The surface covered by this nanobody, on a phosphopantetheine binding protein from Streptomyces sp. BK022, consisted of helices and connecting loops in which hydrophobic side chains lay among acidic ones. All structures were modelled, and every change in binding was a prediction, not a measurement.

Target sequence: MPSSPLNFYGMYPIMEKILTGDLAARKSLDVVLAAAHEAFGFPVTADDNFFDLDGDSLQAVDFAVQVEEILGKEIDLAMLFDAENFGEFADFIDGADRPVAES

Starting nanobody sequence: QVKLEESGGGSVQAGGSLRLSCAASGHNFRIYESGWFRQVPGKEREGVARIATRSGRTWYADSVRDRFTISQDNAKNTVYLQMNSLKLEDTAIYYCTLIVSPPGVRWSAYRVWGQGTQVTVSS

Residues were numbered sequentially along each chain, without an antibody scheme. Initially, the binder's Tyr32, Glu33, Arg50, Trp59 and Ile99 lay around the target's Phe51 and Phe81, while Trp107 in CDR3 covered its Val61, Ala64, Val65 and Leu77. The binder's Arg30, Arg54, Arg57 and Arg106 formed salt bridges with the target's Asp76, Asp82, Glu88 and Glu68, respectively. Each round edited the baseline, the best design so far, and was compared with it.

Round 1 changed serine 55 to arginine and tryptophan 107 to histidine, and the variant ranked about level. In CDR2, Arg55 kept serine's contact with the target's Asp82, reached Phe92 and paired with Asp97. The smaller His107 retained only Val65 of the target's hydrophobic patch but hydrogen-bonded to Glu68. New polar contacts may have offset the lost packing. The baseline was unchanged.

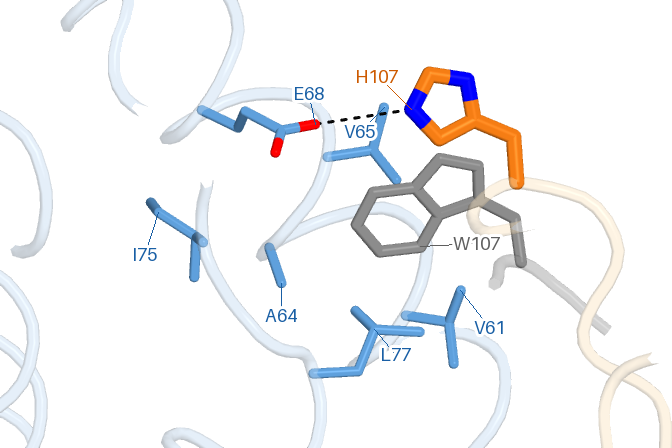
Tryptophan 107 to histidine near the target's Val65, Glu68 and Leu77, with the old side chain gray, the new one orange and target residues blue. Throughout, dashed lines are the polar contacts of just the one model drawn; the discussion ignores those that don't recur across predictions.

In round 2, tyrosine 32 to lysine and arginine 54 to lysine gave a design predicted to bind far worse, which was discarded. No reliable complex emerged. Tyr32, in CDR1, had rested on the target's Leu77, Ala78 and Phe81, a nonpolar site that plausibly disfavored a charged amine. Lys54 at least preserved the charge that had paired with the target's Asp82.

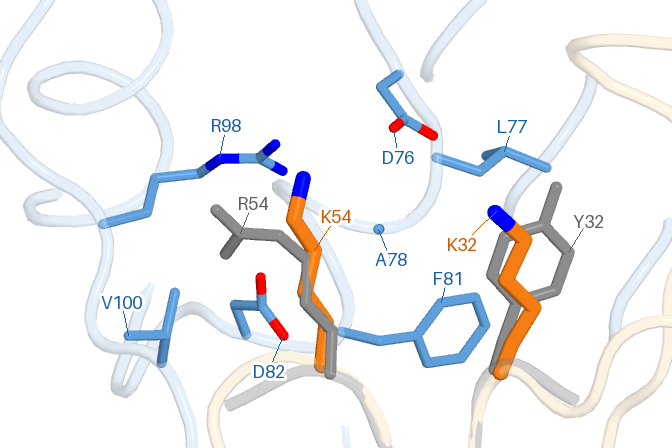
Tyrosine 32 to lysine and arginine 54 to lysine, overlaid on the earlier pose near the target's Leu77, Phe81 and Asp82.

Round 3 combined arginine 54 to serine with arginine 111 to aspartate; it ranked higher and became the baseline. Position 54 traded its salt bridge with the target's Asp82 for a backbone-to-backbone hydrogen bond with Ala101, and the binder's Ser55 gained a backbone hydrogen bond to Asp82. In CDR3, residue 111 only grazed the target's Ser57 before and after. The salt bridge thus appeared dispensable, although neither edit could be credited alone.

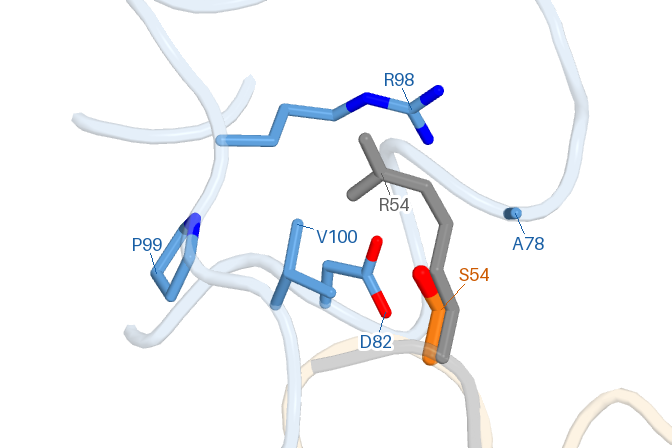
Arginine 54 to serine beside the target's Asp82, Pro99 and Val100.

Serine 55 to aspartate and aspartate 111 to asparagine, in round 4, ranked far lower and were dropped. The model could not place the binder convincingly. Ser55 had touched the target's Asp82 and Pro99, so a carboxylate there may have been repelled by Asp82. The faint contact of Asp111 said little about its share.

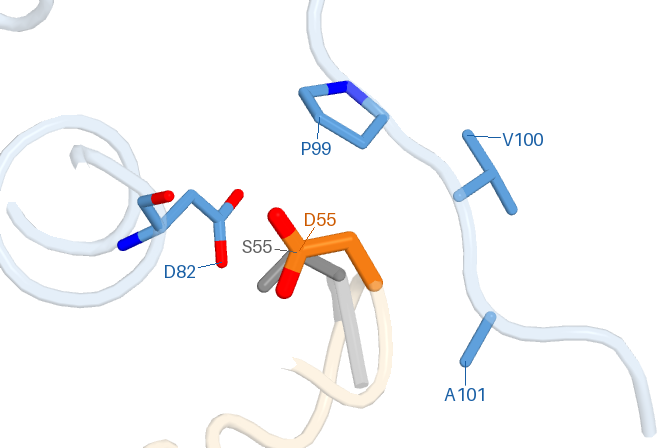
Serine 55 to aspartate, overlaid on the earlier pose near the target's Asp82 and Pro99.

Round 5 introduced tyrosine 32 to isoleucine and serine 54 to methionine. Predicted binding was much worse, and the baseline stood. With no dependable complex, only the old contacts offered clues: branched isoleucine may have been a poor substitute for a flat ring against the target's Phe81, whereas position 54 had bonded through its backbone.

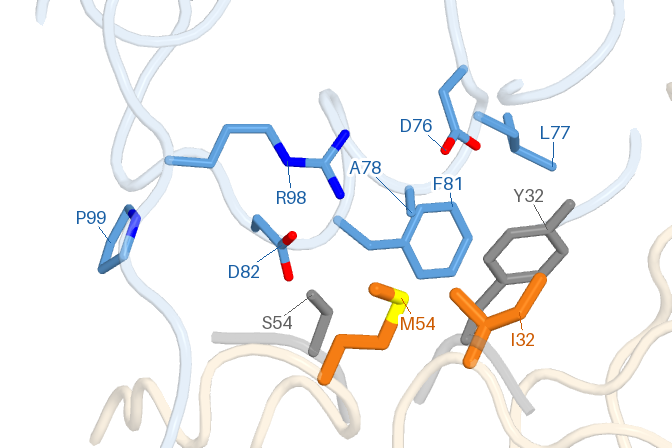
Tyrosine 32 to isoleucine and serine 54 to methionine near the target's Leu77, Phe81 and Asp82.

Round 6, with arginine 30 to proline, tyrosine 32 to tryptophan and tryptophan 107 to isoleucine, ranked lower and was not kept. Pro30 lost the salt bridge to the target's Asp76, while Trp32 kept tyrosine's partners. Ile107 missed the target's Ala64, and the binder's Glu33 left Phe81. A new hydrogen bond from Asp111 to the target's Ser57 apparently did not compensate.

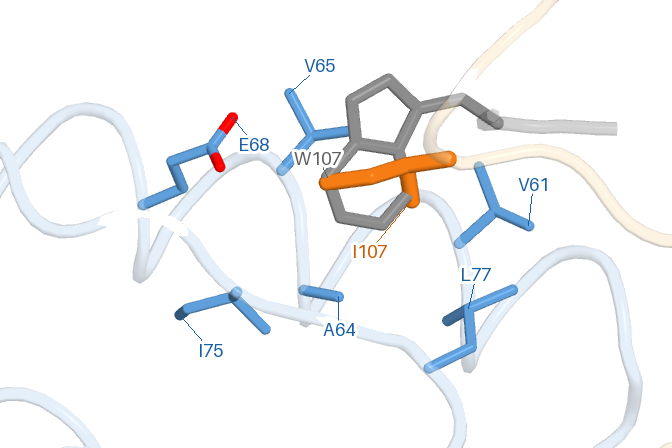
Tryptophan 107 to isoleucine among the target's Val61, Ala64, Val65 and Leu77.

The edits in round 7 were alanine 52 to asparagine, tryptophan 107 to methionine and tyrosine 110 to tryptophan. The design was predicted to bind worse and was set aside. Asn52 turned a marginal CDR2 contact into a hydrogen bond with the target's Phe81 backbone, but the binder's Ser55 lost Asp82 and its Glu33 lost Phe81. Flexible Met107 exchanged the target's Val61 for Ile75, perhaps covering the patch less well than a rigid ring. Position 110 remained peripheral.

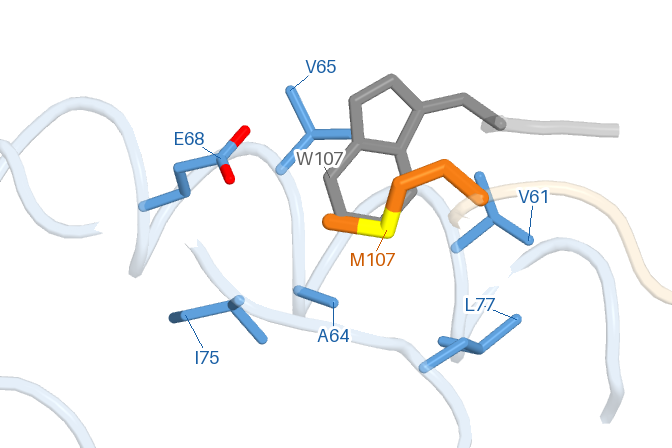
Tryptophan 107 to methionine near the target's Val61, Val65, Ile75 and Leu77.

In round 8, tyrosine 32 to histidine and arginine 106 to lysine ranked below the baseline, which remained. The smaller, more polar His32 held the target's Phe81 but not Leu77 or Ala78. Lys106 still paired with the target's Glu68, yet lacked the hydrogen bond that arginine's broader head had made to the Ile75 backbone. The binder's Arg30 also lost its salt bridge.

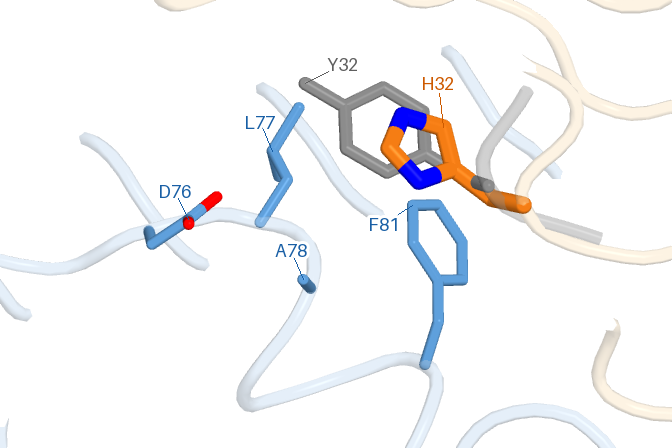
Tyrosine 32 to histidine beside the target's Leu77, Ala78 and Phe81.

Round 9 made serine 55 to tyrosine and tryptophan 59 to lysine, with essentially no change in rank or replacement of the baseline. Tyr55 still lay against the target's Asp82 and Pro99, without the backbone hydrogen bond. In CDR2, Lys59 replaced a hydrogen bond to the target's Asp52 with a salt bridge, seemingly a near-even exchange.

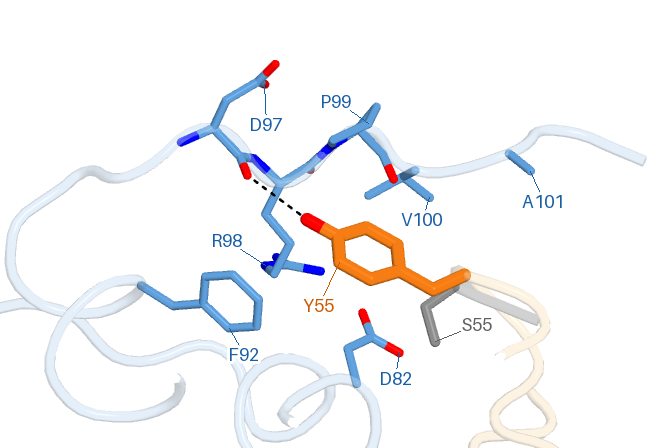
Serine 55 to tyrosine near the target's Asp82 and Pro99.

Arginine 57 to tyrosine and aspartate 111 to glutamate followed in round 10, were predicted to bind far worse, and were rejected. No credible binding arrangement was found. Arg57 had by then only skirted the target's Asp82, Ala83 and Glu84, and Asp111 its Ser57, so the contacts did not explain the drop.

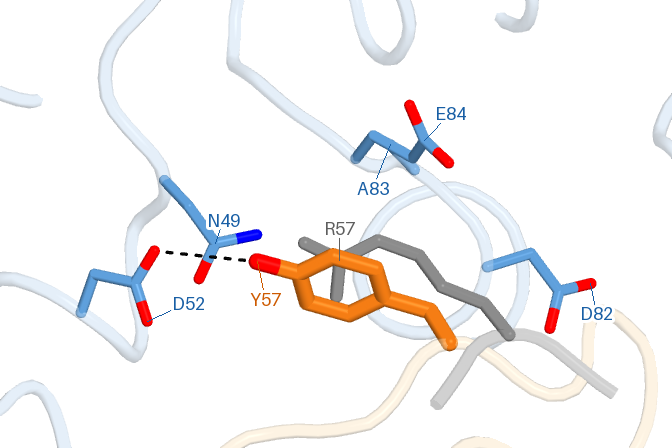
Arginine 57 to tyrosine near the target's Asp82, Ala83 and Glu84.

Round 11 paired tyrosine 32 to tryptophan with glycine 56 to isoleucine. It ranked lower, leaving the baseline in place. Trp32 gained no new partners, and Ile56 lost glycine's slight touch on the target's Ala101. The binder's Ile99 reached Phe51 and its Asp111 bonded to Ser57, but Arg30 lost the target's Asp76. The bulkier ring may have disturbed CDR1, or CDR2 may have needed glycine's flexibility.

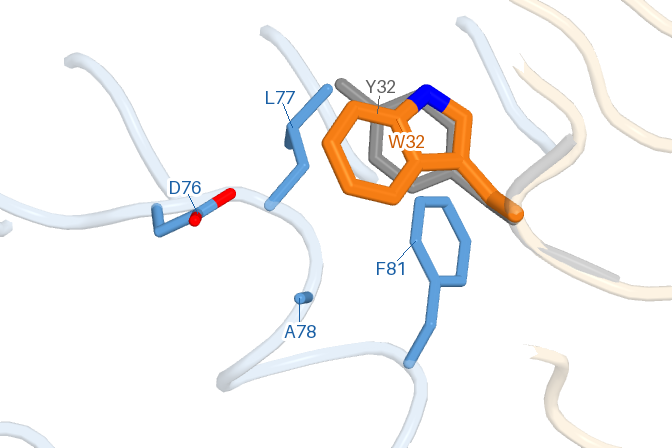
Tyrosine 32 to tryptophan beside the target's Asp76, Leu77, Ala78 and Phe81.

In round 12, glutamate 33 to glycine, serine 54 to histidine and arginine 57 to aspartate were together predicted to bind better and were adopted. The binder shifted: Gly33 gave up glutamate's contact with the target's Phe81, His54 left Ala101 for Asp82, and Asp57 merely brushed Glu84. The binder's framework Phe37 met the target's Asp54, Ala52 met Phe51, and Arg50 bonded to the Gly55 backbone. Asp111 now hydrogen-bonded to the target's Ser57, despite the like charge of nearby Asp56. Meanwhile, the binder's Arg30 moved from Asp76 to Asp82, Tyr32 left Leu77, and Ser55 lost its hydrogen bond. Removing a glutamate beside the target's aromatic rings may have allowed this reseating.

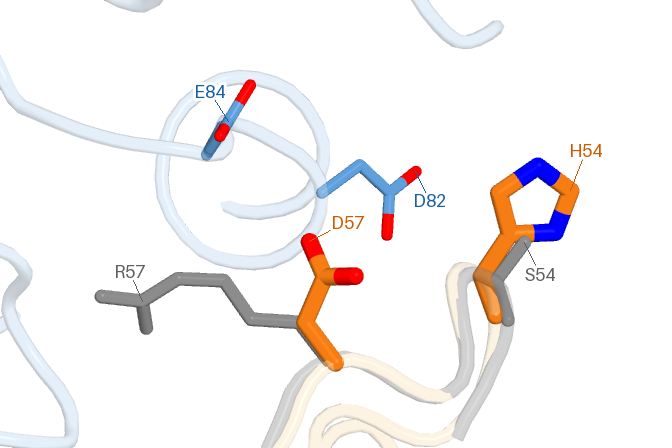
Serine 54 to histidine and arginine 57 to aspartate near the target's Asp82 and Glu84, with the old binder overlaid on the new pose.

Round 13 changed glycine 104 to alanine and alanine 109 to methionine, both in CDR3; the variant ranked far lower and was abandoned. Its placement was uncertain. Gly104 had made no stable contact but may have shaped the loop, and methionine may have fitted poorly where Ala109 had lightly touched the target's Ser57, Leu77 and Phe81.

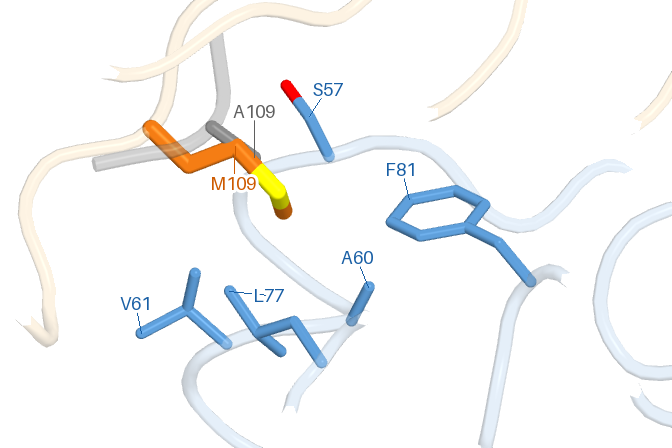
Alanine 109 to methionine near the target's Ser57, Leu77 and Phe81.

Round 14 brought arginine 50 to lysine, aspartate 57 to arginine and aspartate 111 to proline. The result was predicted to bind much worse and was not retained. The binder shifted again. Lys50 stayed on the target's Phe51 but lost the Gly55 hydrogen bond, and proline, lacking both a backbone NH and a polar side chain, kept none of Asp111's bonds to Ser57. The binder's Phe37, Trp59 and Ile99 also lost contacts. Restored salt bridges from Arg57 and Arg30 to the target's Glu88 and Asp76 apparently counted for less.

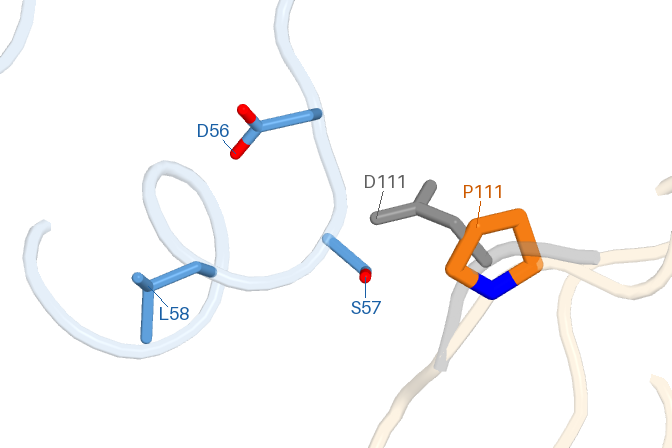
Aspartate 111 to proline beside the target's Asp56, Ser57 and Leu58.

With arginine 30 to isoleucine and alanine 109 to tyrosine, round 15 ranked higher and supplied a new baseline. Ile30 gave up the salt bridge to the target's Asp82, which instead hydrogen-bonded to the binder's His54. Tyr109 packed against the target's Leu77 and Phe81, which alanine had scarcely reached. Filling that space with a ring plausibly helped, though the edits were not separated.

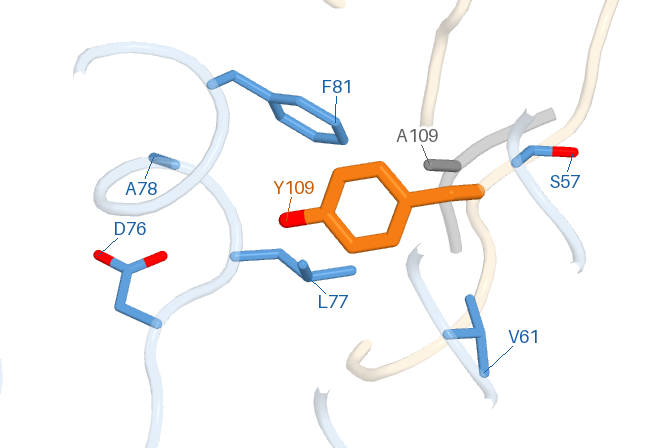
Alanine 109 to tyrosine against the target's Leu77 and Phe81.

In round 16, arginine 50 to histidine and tyrosine 109 to methionine ranked far lower, so the baseline was kept. No trustworthy complex formed. Histidine was probably too short to both lie along the target's Phe51 and reach Gly55, while methionine removed the ring from Leu77 and Phe81.

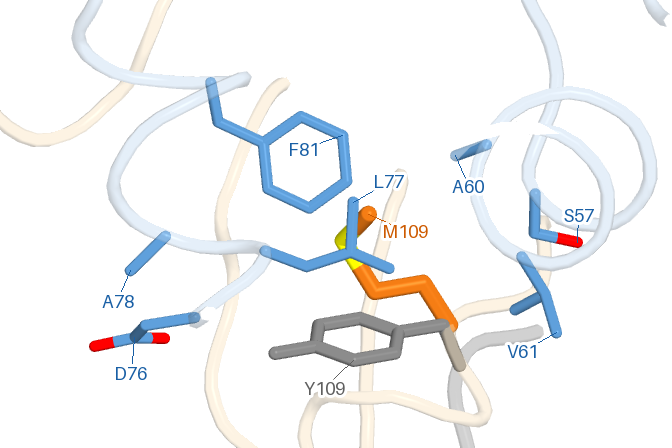
Tyrosine 109 to methionine, overlaid on the earlier pose near the target's Leu77 and Phe81.

Round 17 combined arginine 50 to serine with tyrosine 109 to phenylalanine, was predicted to bind far worse, and was discarded. The binder's position was again unresolved. Phenylalanine preserved the ring, so suspicion fell on the loss of Arg50's contacts with the target's Phe51 and Gly55, although a role for the tyrosine hydroxyl could not be excluded.

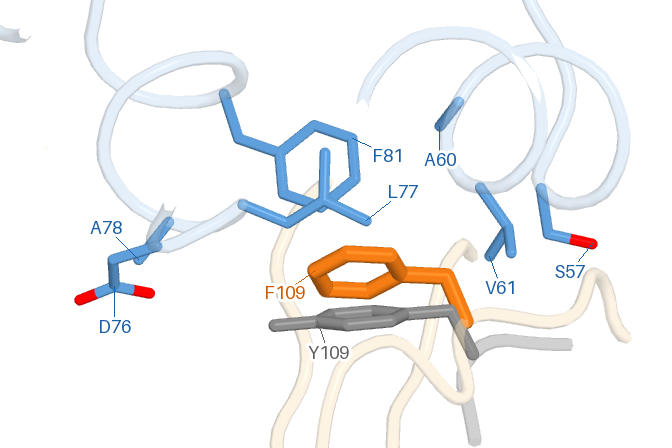
Tyrosine 109 to phenylalanine, overlaid on the earlier pose near the target's Leu77 and Phe81.

The best design was that of round 15, which ranked far above the start and had an interface modelled with moderate confidence. It carried Ile30, Gly33, His54, Asp57, Tyr109 and Asp111.

Final nanobody sequence: QVKLEESGGGSVQAGGSLRLSCAASGHNFIIYGSGWFRQVPGKEREGVARIATHSGDTWYADSVRDRFTISQDNAKNTVYLQMNSLKLEDTAIYYCTLIVSPPGVRWSYYDVWGQGTQVTVSS

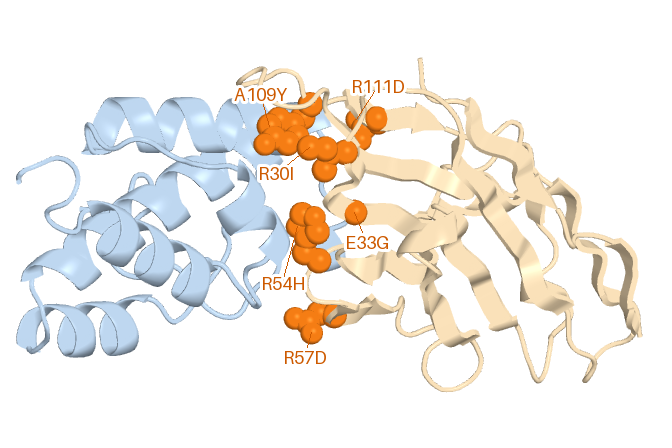
The final complex, with the target pale blue, the binder pale orange and side chains differing from the start as orange spheres.

Although every edit was tested alongside others, the predictions favored broad hydrophobic cover edged by hydrogen bonds. The target's Leu77, Ala78 and Phe81 were best served by tyrosines at binder positions 32 and 109, with Ile99 also against Phe81, and its Ala64 and Val65 by Trp107. Around the target's Phe51, they favored Trp59, a small residue at 52 and the long side chain of Arg50, which also bonded to Gly55. The polar rim suited Arg106 at the target's Glu68 and Ile75 backbone, His54 at Asp82 and Asp111 at Ser57. The predictions argued against replacing Tyr32, Arg50 or Asp111, against aliphatic residues at 107 or methionine at 109, and against an acid at 55 beside the target's Asp82. Despite the acidic surface, they did not favor simply accumulating salt bridges: the best design kept only the one to Glu68.